# Mutating a nanobody against a Bacillus nucleotidyltransferase

The target was a nucleotidyltransferase from the Bacillus cereus group, and the sequence used may represent just one of its domains.

Target sequence: MPRIKKIGRFCPIDDEGYIINDAHIDKIQPIFMEVIQEIKNTCCEMLQDDLHSIYIRGSIPRGIGIEGIADIDVIILVRKDPNLIDLSWRKKLEVQSLQQFNCISGVELSFHSEKEVVNSKSFSFIGFMIRTHGICLFGEDVKLSLPKYKVSQDLAYEHLIQLRKQIGQARKELIHNKGVEDIADCCRWIMKIIIRAGLALTIDREGTYSRDLYPAYVLFSKYFPEQEKNMRKALQYVIEPINDINEILLFLNTFGEWLIERAEGNSSYL

The binder was a 114-residue nanobody, numbered here sequentially along its chain rather than by an antibody scheme.

Starting nanobody: QVQLVESGGGLVQVGGSLRLSCVVSGSIPRIYNIGWYRQAPGKRREMVADIGNNGIIMYAGSVKGRFTISRDNAKKTSYLQMNNVKPEDTGVYYCRLDSKGAYWGQGTQVTVSS

Predicted starting complex, target first:
């Protein structure tokens, strides 16, 4: 049984209830600076006039990134529909970065229309992440064009609305995949979703939020103590994914279905 | 259309200080990052520091705490203050501007002697 590392924290909240962005450039450990700069440079070179701005988020700008384990998570805002931009270079950059830099375990680049994020009339999860978790590395920082955010039902809904579909997709991928690595990736992916969905069920009771998996598990276990062992198992599967398809499917068909029923039974989330 | 001119390179003793300047001219966009890179003989060009319009600064681990990057937007100039220099800081230092693609200066030689 893998040991759970008690890493992470809840988002800080000001006296008016707004989430405070605790990311800062000075919190980034020097070992990560070269890979971050390389990614920023490649985005500038490949996107040119289409590039609006670049943001880093996740554990690294929050000062809790672990060398050799942490991912580079980058949000790129572009000036037109990303589907109209040649982004074929993205996968090559992700692979080359992992080959060149052993201080990281992954690179995630996500591309979004600046206009859609800034001018959205409804809740934008990307806008939320930029305002509350991001640091602008290049371009015009849209932070002041975005609202301040509280922990809200819209944020909870973001983690719950797709849960049934996501668990269904995980079942399909487990049945059709034959590779050990693909099964492990699917396991990690769906268990993170399960943990964050569990946190979302607590939002109306605590008014607190975290992107970090251990705090999410702790808060879920506080309000659903009879399910603590199941959520602990989900967190252990993120840390050390298993390859036993039948064991994963059994977990999804039991705890996964329990979670879906709770998410769908709460009409305020749906 | 964008030109970058470095100056301030030269010989400096180990533990000493040197200040490099990079003047940007031509058709400069409103939003750009400007940075410094260096290349030692027989090695690849490596990042030293970068500073954006919003004042966000990035340093390579090898220079953090010893080098300071700054910019004067009115003068279109970036400065690299090099303190407590080491033999491994020897190389050609290049200024780079990122906006619509990348622009490079011609470089200025820095030689650290004991």
């Amino acid at each position: 049984m893998p040991r759970i590392k008690k890493i992470g924290r809840f988002c800080p909240i000001d006296d008016e209830g707004y989430i405070i962005n605790d990311a800062h450039i000075d919190k980034i450990q020097p070992i990560f600076m070269e890979v971050i700069q390389e990614i920023k440079n490649t985005c500038c070179e490949m996107l040119q006039d289409d590039l609006h701005s670049i943001y880093i988020r996740g554990s690294i700008p929050r000062g809790i990134g672990i060398e050799g384990i942490a991912d580079i998570d980058v949000i790129i805002l572009v000036r037109k529909d990303p589907n109209l931009i040649d982004l074929s270079w993205r996968k090559k950059l992700e692979v080359q970065s992992l080959q060149q830099f052993n201080c990281i375990s992954g690179v995630e680049l996500s591309f979004h229309s600046e206009k859609e994020v800034v001018n959205s009339k409804s809740f934008s999860f990307i806008g939320f992440m930029i305002r509350t978790h991001g640091i602008c590395l290049f371009g015009e920082d849209v932070k002041l064009s975005l609202p301040k955010y509280k922990v809200s039902q819209d944020l909870a809904y973001e983690h719950l609305i797709q849960l049934r579909k996501q668990i269904g997709q995980a079942r399909k991928e487990l049945i059709h995949n034959k590779g050990v690595e693909d099964i492990a990736d699917c396991c990690r992916w769906i268990m993170k979703i399960i943990i964050r969905a569990g946190l979302a069920l607590t939002i109306d009771r605590e008014g607190t939020y975290s992107r970090d998996l251990y705090p999410a598990y702790v808060l879920f276990s506080k309000y659903f103590p009879e399910q603590e062992k199941n959520m602990r198992k989900a967190l252990q599967y993120v840390i050390e994914p298993i390859n036993d398809i039948n064991e994963i499917l059994l977990f999804l068909n039991t705890f996964g279905e329990w979670l879906i029923e709770r998410a769908e039974g709460n009409s305020s989330y749906l | 259309q964008v030109q970058l001119v470095e100056s301030g390179g030269g010989l400096v003793q180990v533990g000493g200080s040197l200040r490099l300047s990079c003047v940007v001219s031509g058709s400069i966009p409103r939003i750009y990052n400007i940075g410094w890179y260096r290349q030692a003989p027989g090695k690849r060009r490596e990042m030293v520091a970068d500073i954006g319009n919003n004042g966000i600064i990035m340093y390579a681990g090898s220079v953090k705490g010893r080098f300071t990057i700054s910019r004067d937007n009115a003068k279109k100039t970036s400065y690299l203050q090099m303190n407590n220099v080491k033999p491994e800081d020897t190389g050609v230092y290049y200024c780079r501007l990122d906006s619509k693609g990348a622009y490079w200066g011609q470089g200025t030689q820095v030689t650290v002697s004991s």

The site on the target combined a helical face, running from Ile25 to Glu45, with a strand from Ile135 to Phe138 and neighbouring loops bearing Asp49, Gly139 and Glu140. Nothing here was measured: all structures and binding outcomes are predictions. Each mutant was made from, and compared with, the working design, meaning the best one up to that point.

## Asparagine 33 to phenylalanine

Changing asparagine 33 to phenylalanine in CDR1 was predicted to be strongly deleterious. The nanobody's Asn33 had hydrogen-bonded to the backbone of target Leu137 and rested against Phe138. The mutant could not be placed confidently on the target, plausibly because a bulky ring cannot replace a small amide as a hydrogen-bonding partner.

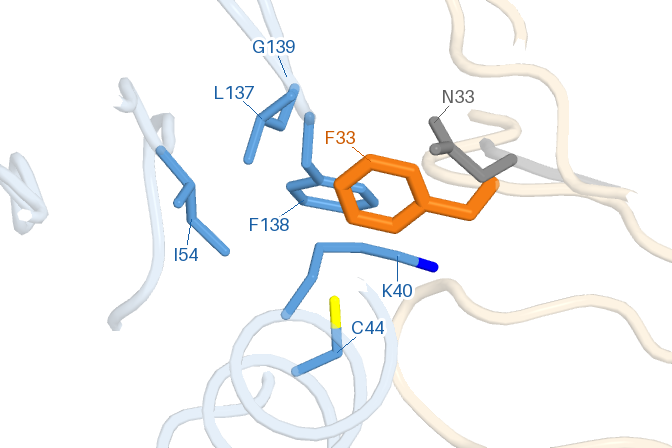
Asparagine 33 to phenylalanine, laid onto the working design's pose near target Lys40, Leu137 and Phe138, with the old side chain gray, the new one orange and target residues blue. The close-ups each come from a single predicted structure, whose polar contacts are dashed; a bond that most other predictions lack is treated as absent in the text.

## Arginine 96 to glutamate

Predicted affinity fell sharply when arginine 96 was changed to glutamate. This CDR3 arginine had lain against target Asn41 and formed a salt bridge with Glu45. No reliable complex emerged for the mutant. Reversing the charge probably turned an attraction into repulsion between carboxylates.

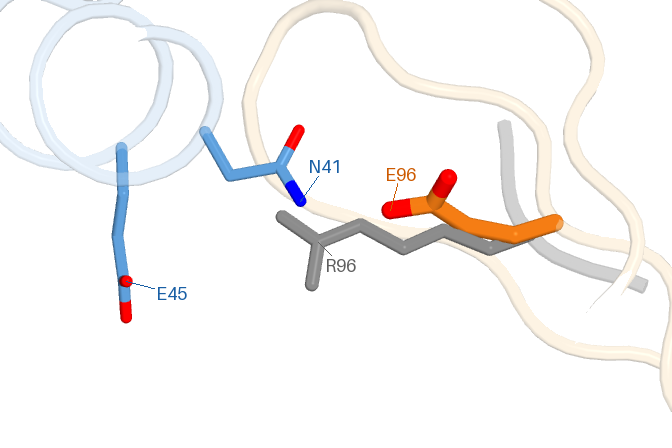
Arginine 96 to glutamate, with target Asn41 and Glu45.

## Glycine 101 to serine and alanine 102 to phenylalanine

Together, glycine 101 to serine and alanine 102 to phenylalanine caused a large decrease in predicted affinity. Both CDR3 residues had only grazed the target, Gly101 at Cys44 and Gln48, and Ala102 at Glu45. The mutant's binding mode was uncertain. Added bulk or lost glycine flexibility may have mattered, but the mutations were not tested separately.

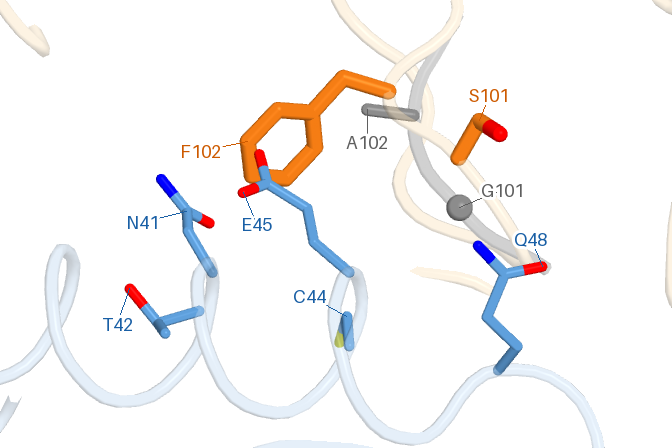
Glycine 101 to serine and alanine 102 to phenylalanine, overlaid on the working design's pose near target Cys44, Glu45 and Gln48.

## Asparagine 33 to aspartate

The mutation of asparagine 33 to aspartate was predicted to be highly deleterious, and it left no dependable model of the complex. Aspartate has nearly the shape of asparagine, but it is charged and its side chain cannot donate a hydrogen bond. Size alone therefore seemed insufficient to preserve the contact with the backbone of target Leu137.

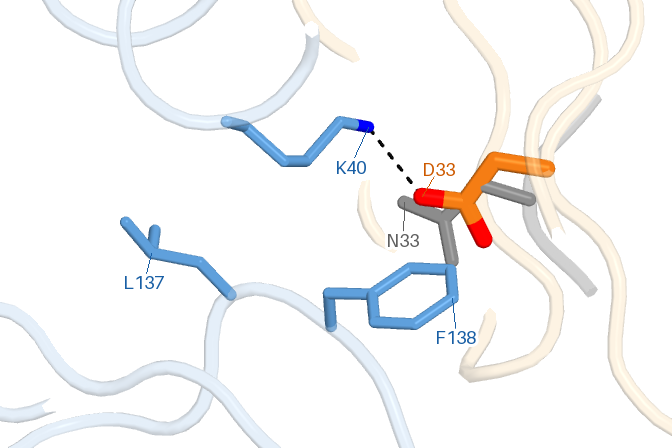
Asparagine 33 to aspartate, beside target Lys40, Leu137 and Phe138.

## Serine 99 to proline

With serine 99 changed to proline in CDR3, predicted affinity decreased. Ser99 had merely brushed target Phe138, whereas proline packed against both Phe138 and Cys44, and the nanobody's Met58 gained contact with target Ile25. However, the nanobody's Asn54 lost its hydrogen bond to the backbone of target Cys136, and its Lys100 no longer rested on target Asp49. The rigid proline may have improved local packing at the expense of the wider fit.

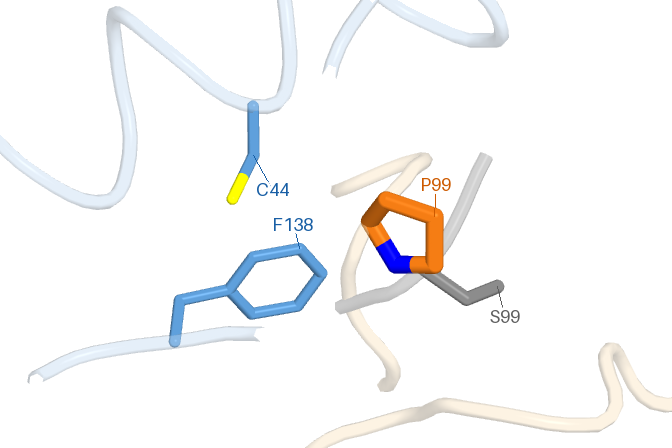
Serine 99 to proline, with target Cys44 and Phe138.

## Aspartate 50 to phenylalanine

Mutating aspartate 50 to phenylalanine in CDR2 lowered predicted affinity substantially. Asp50 had formed a salt bridge with target Lys40, and had both touched and hydrogen-bonded to Gln37. A phenyl ring can supply neither polar interaction, which may explain why the mutant found no convincing position on the target.

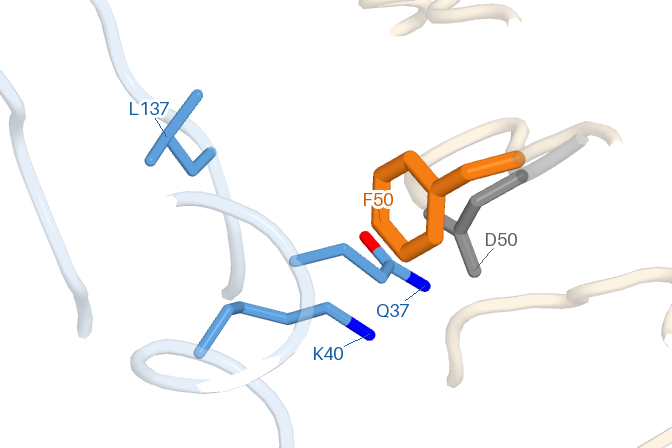
Aspartate 50 to phenylalanine, superimposed on the working design's pose near target Gln37, Lys40 and Leu137.

## Asparagine 33 to proline

A steep drop in predicted affinity followed the change of asparagine 33 to proline, and the complex could not be modelled with confidence. Proline has no hydrogen-bond donor and constrains the backbone. Like phenylalanine and aspartate, it lacks asparagine's side-chain amide, suggesting that this group was what suited the target strand at Leu137.

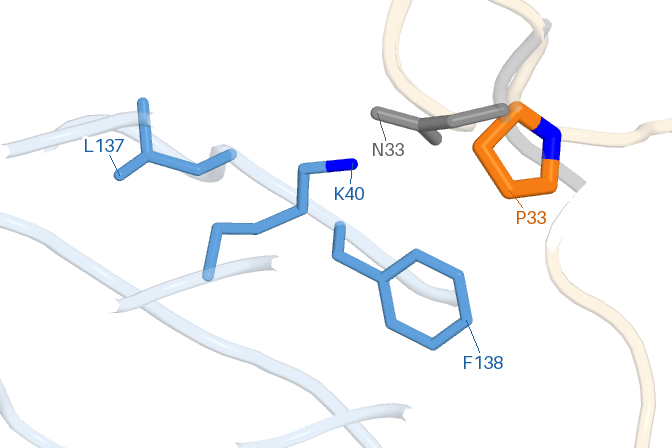
Asparagine 33 to proline, placed on the working design's pose beside target Lys40, Leu137 and Phe138.

## Aspartate 98 to tyrosine

Changing aspartate 98 to tyrosine was predicted to be very deleterious. From CDR3, Asp98 had made a salt bridge with target Lys40 and sat against Cys44. The mutant's placement was unreliable. As at nanobody position 50, an aromatic residue had displaced an acidic partner of Lys40, so lost charge pairing, extra bulk or both were likely responsible.

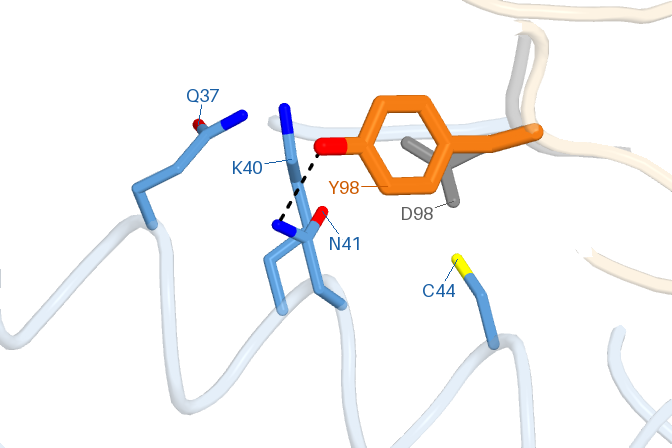
Aspartate 98 to tyrosine, with target Gln37, Lys40, Asn41 and Cys44.

## Isoleucine 56 to aspartate and methionine 58 to phenylalanine

Predicted affinity decreased greatly with isoleucine 56 changed to aspartate and methionine 58 to phenylalanine. In CDR2, Ile56 had packed against target Ile25, and Met58 against Met33 and Lys40. No trustworthy arrangement was found for the mutant. A charge would suit the hydrophobic Ile25 poorly, and a rigid ring might fit less readily than flexible methionine, but neither mutation could be singled out.

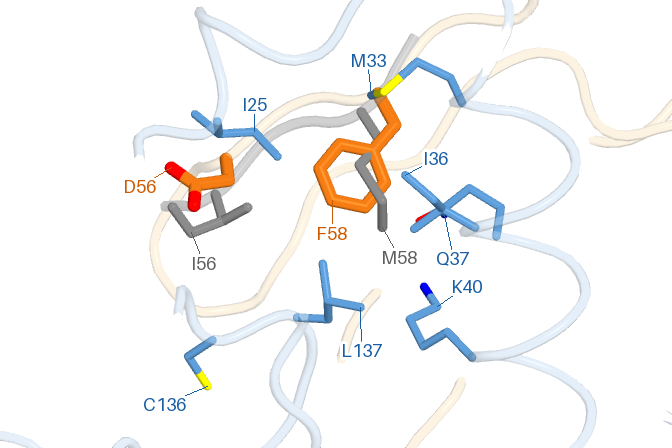
Isoleucine 56 to aspartate and methionine 58 to phenylalanine, near target Ile25, Met33, Lys40 and Leu137.

## Isoleucine 31 to leucine and asparagine 54 to threonine

The combination of isoleucine 31 to leucine and asparagine 54 to threonine was predicted to be severely deleterious. Ile31 in CDR1 had rested on target Gly139, while Asn54 in CDR2 had hydrogen-bonded to the backbone of Cys136. How the mutant would sit remained unclear. The shorter threonine might not have reached the strand, although leucine's different branching could also have contributed.

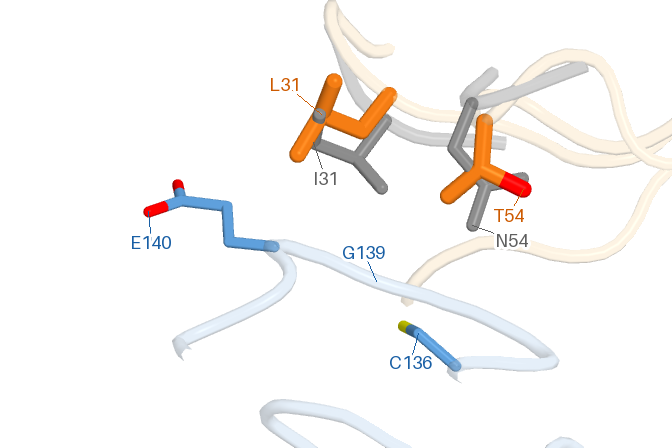
Isoleucine 31 to leucine and asparagine 54 to threonine, with target Cys136, Gly139 and Glu140.

## Serine 99 to asparagine

Serine 99 to asparagine was predicted to be deleterious. Like serine, asparagine only skimmed target Phe138, though it now also brushed Cys44, and the nanobody's Lys100 gained contact with target Gln48. These contacts did not explain the decrease. Since proline had also fared worse, the smaller serine may simply have suited the loop better. The starting nanobody remained the working design.

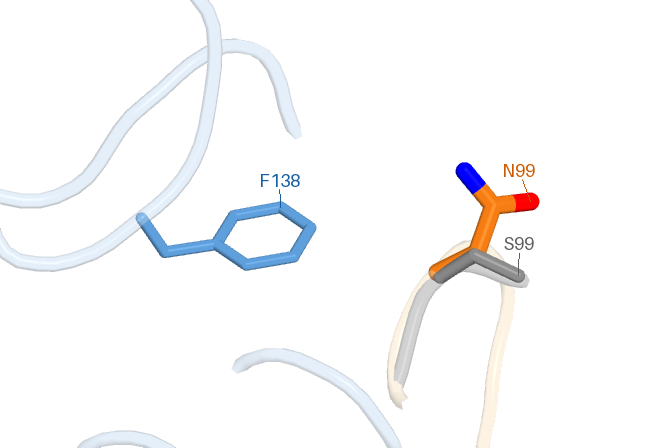
Serine 99 to asparagine, next to target Phe138.

## Isoleucine 56 to valine and tyrosine 59 to alanine

Predicted affinity increased when isoleucine 56 was changed to valine and tyrosine 59 to alanine, both in CDR2. Valine kept the hydrophobic contact with target Ile25, and alanine, like tyrosine before it, made only glancing contact with Met33. Meanwhile, the nanobody's Asp50 lost its hydrogen bond to target Gln37. The contacts offered no clear reason for the gain, and neither mutation could take sole credit. Both entered the working design.

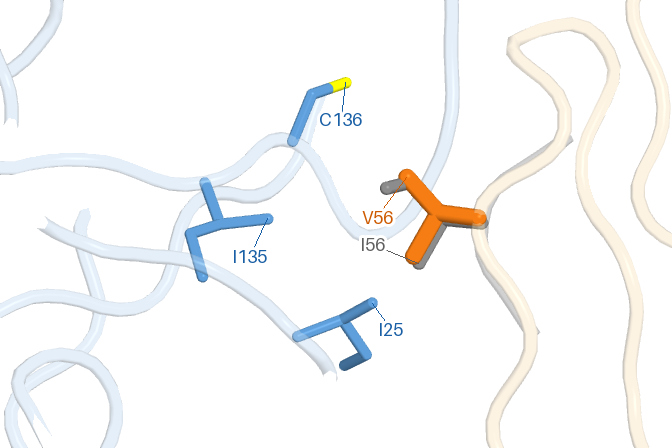
Isoleucine 56 to valine, with target Ile25, Ile135 and Cys136.

## Glycine 52 to asparagine

Changing glycine 52 to asparagine in CDR2 was predicted to be beneficial. Glycine had made no consistent contact with the target, but Asn52 hydrogen-bonded to the backbone of target Cys136, while the nanobody's Asn54 gave up its bond to that residue. The interaction had thus changed hands, perhaps to a position with better geometry. This mutant became the working design.

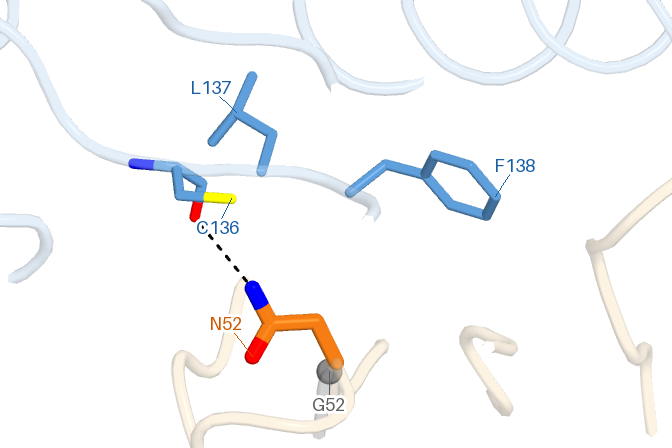
Glycine 52 to asparagine, beside target Cys136, Leu137 and Phe138.

## Isoleucine 31 to phenylalanine

The mutation of isoleucine 31 to phenylalanine in CDR1 increased predicted affinity. Isoleucine had packed against target Gly139, and phenylalanine extended that contact to Glu140. Glycine leaves the backbone exposed, which can offer a good surface for a flat ring. The broader packing apparently outweighed the loss of a salt bridge between the nanobody's Arg30 and target Glu140, and the mutation was kept.

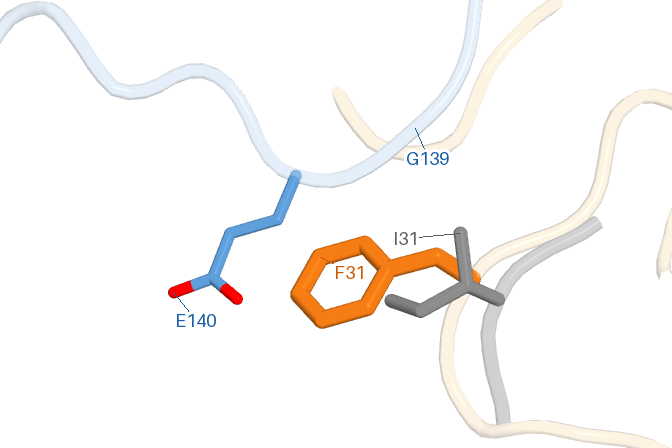
Isoleucine 31 to phenylalanine, with target Gly139 and Glu140.

## The resulting nanobody

The best design overall carried isoleucine 31 to phenylalanine, glycine 52 to asparagine, isoleucine 56 to valine and tyrosine 59 to alanine. Its predicted affinity was far higher than that of the starting nanobody, and its interface was modelled with confidence. In that model, the hydrogen bond from its Asp50 to target Gln37 was present again.

Final nanobody: QVQLVESGGGLVQVGGSLRLSCVVSGSIPRFYNIGWYRQAPGKRREMVADINNNGVIMAAGSVKGRFTISRDNAKKTSYLQMNNVKPEDTGVYYCRLDSKGAYWGQGTQVTVSS

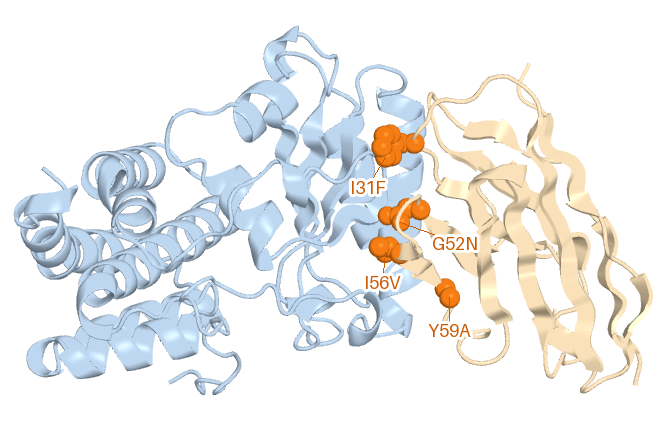
The whole final complex, with the target pale blue, the nanobody pale orange and the side chains that differ from the start as orange spheres.

## What the predictions favored at this site

Along the target strand, the predictions favored neutral amides able to hydrogen-bond to backbone, with nanobody Asn33 at Leu137 and Asn52 at Cys136. On the helical face and adjoining loop they favored complementary charges: nanobody Asp50 and Asp98 for Lys40, Arg96 for Glu45, and Lys100 for Asp49. The framework's Tyr37 and Met47, never mutated, also met target Gln37, with Tyr37 hydrogen-bonding to both it and Asn41.

Hydrophobic side chains completed the modelled interface, with nanobody Phe31 over Gly139 and Glu140, Val56 against Ile25, and Met58 against Met33 and Leu137.

The predictions argued against replacing the nanobody's Asn33, reversing the charge of Arg96, exchanging Asp50 or Asp98 for aromatic residues, or enlarging Ser99. The paired mutations to Ser101 and Phe102, Asp56 and Phe58, and Leu31 and Thr54 were also disfavored, though only as pairs. Added bulk was favored where it built on the existing polar contacts, and disfavored where it replaced them.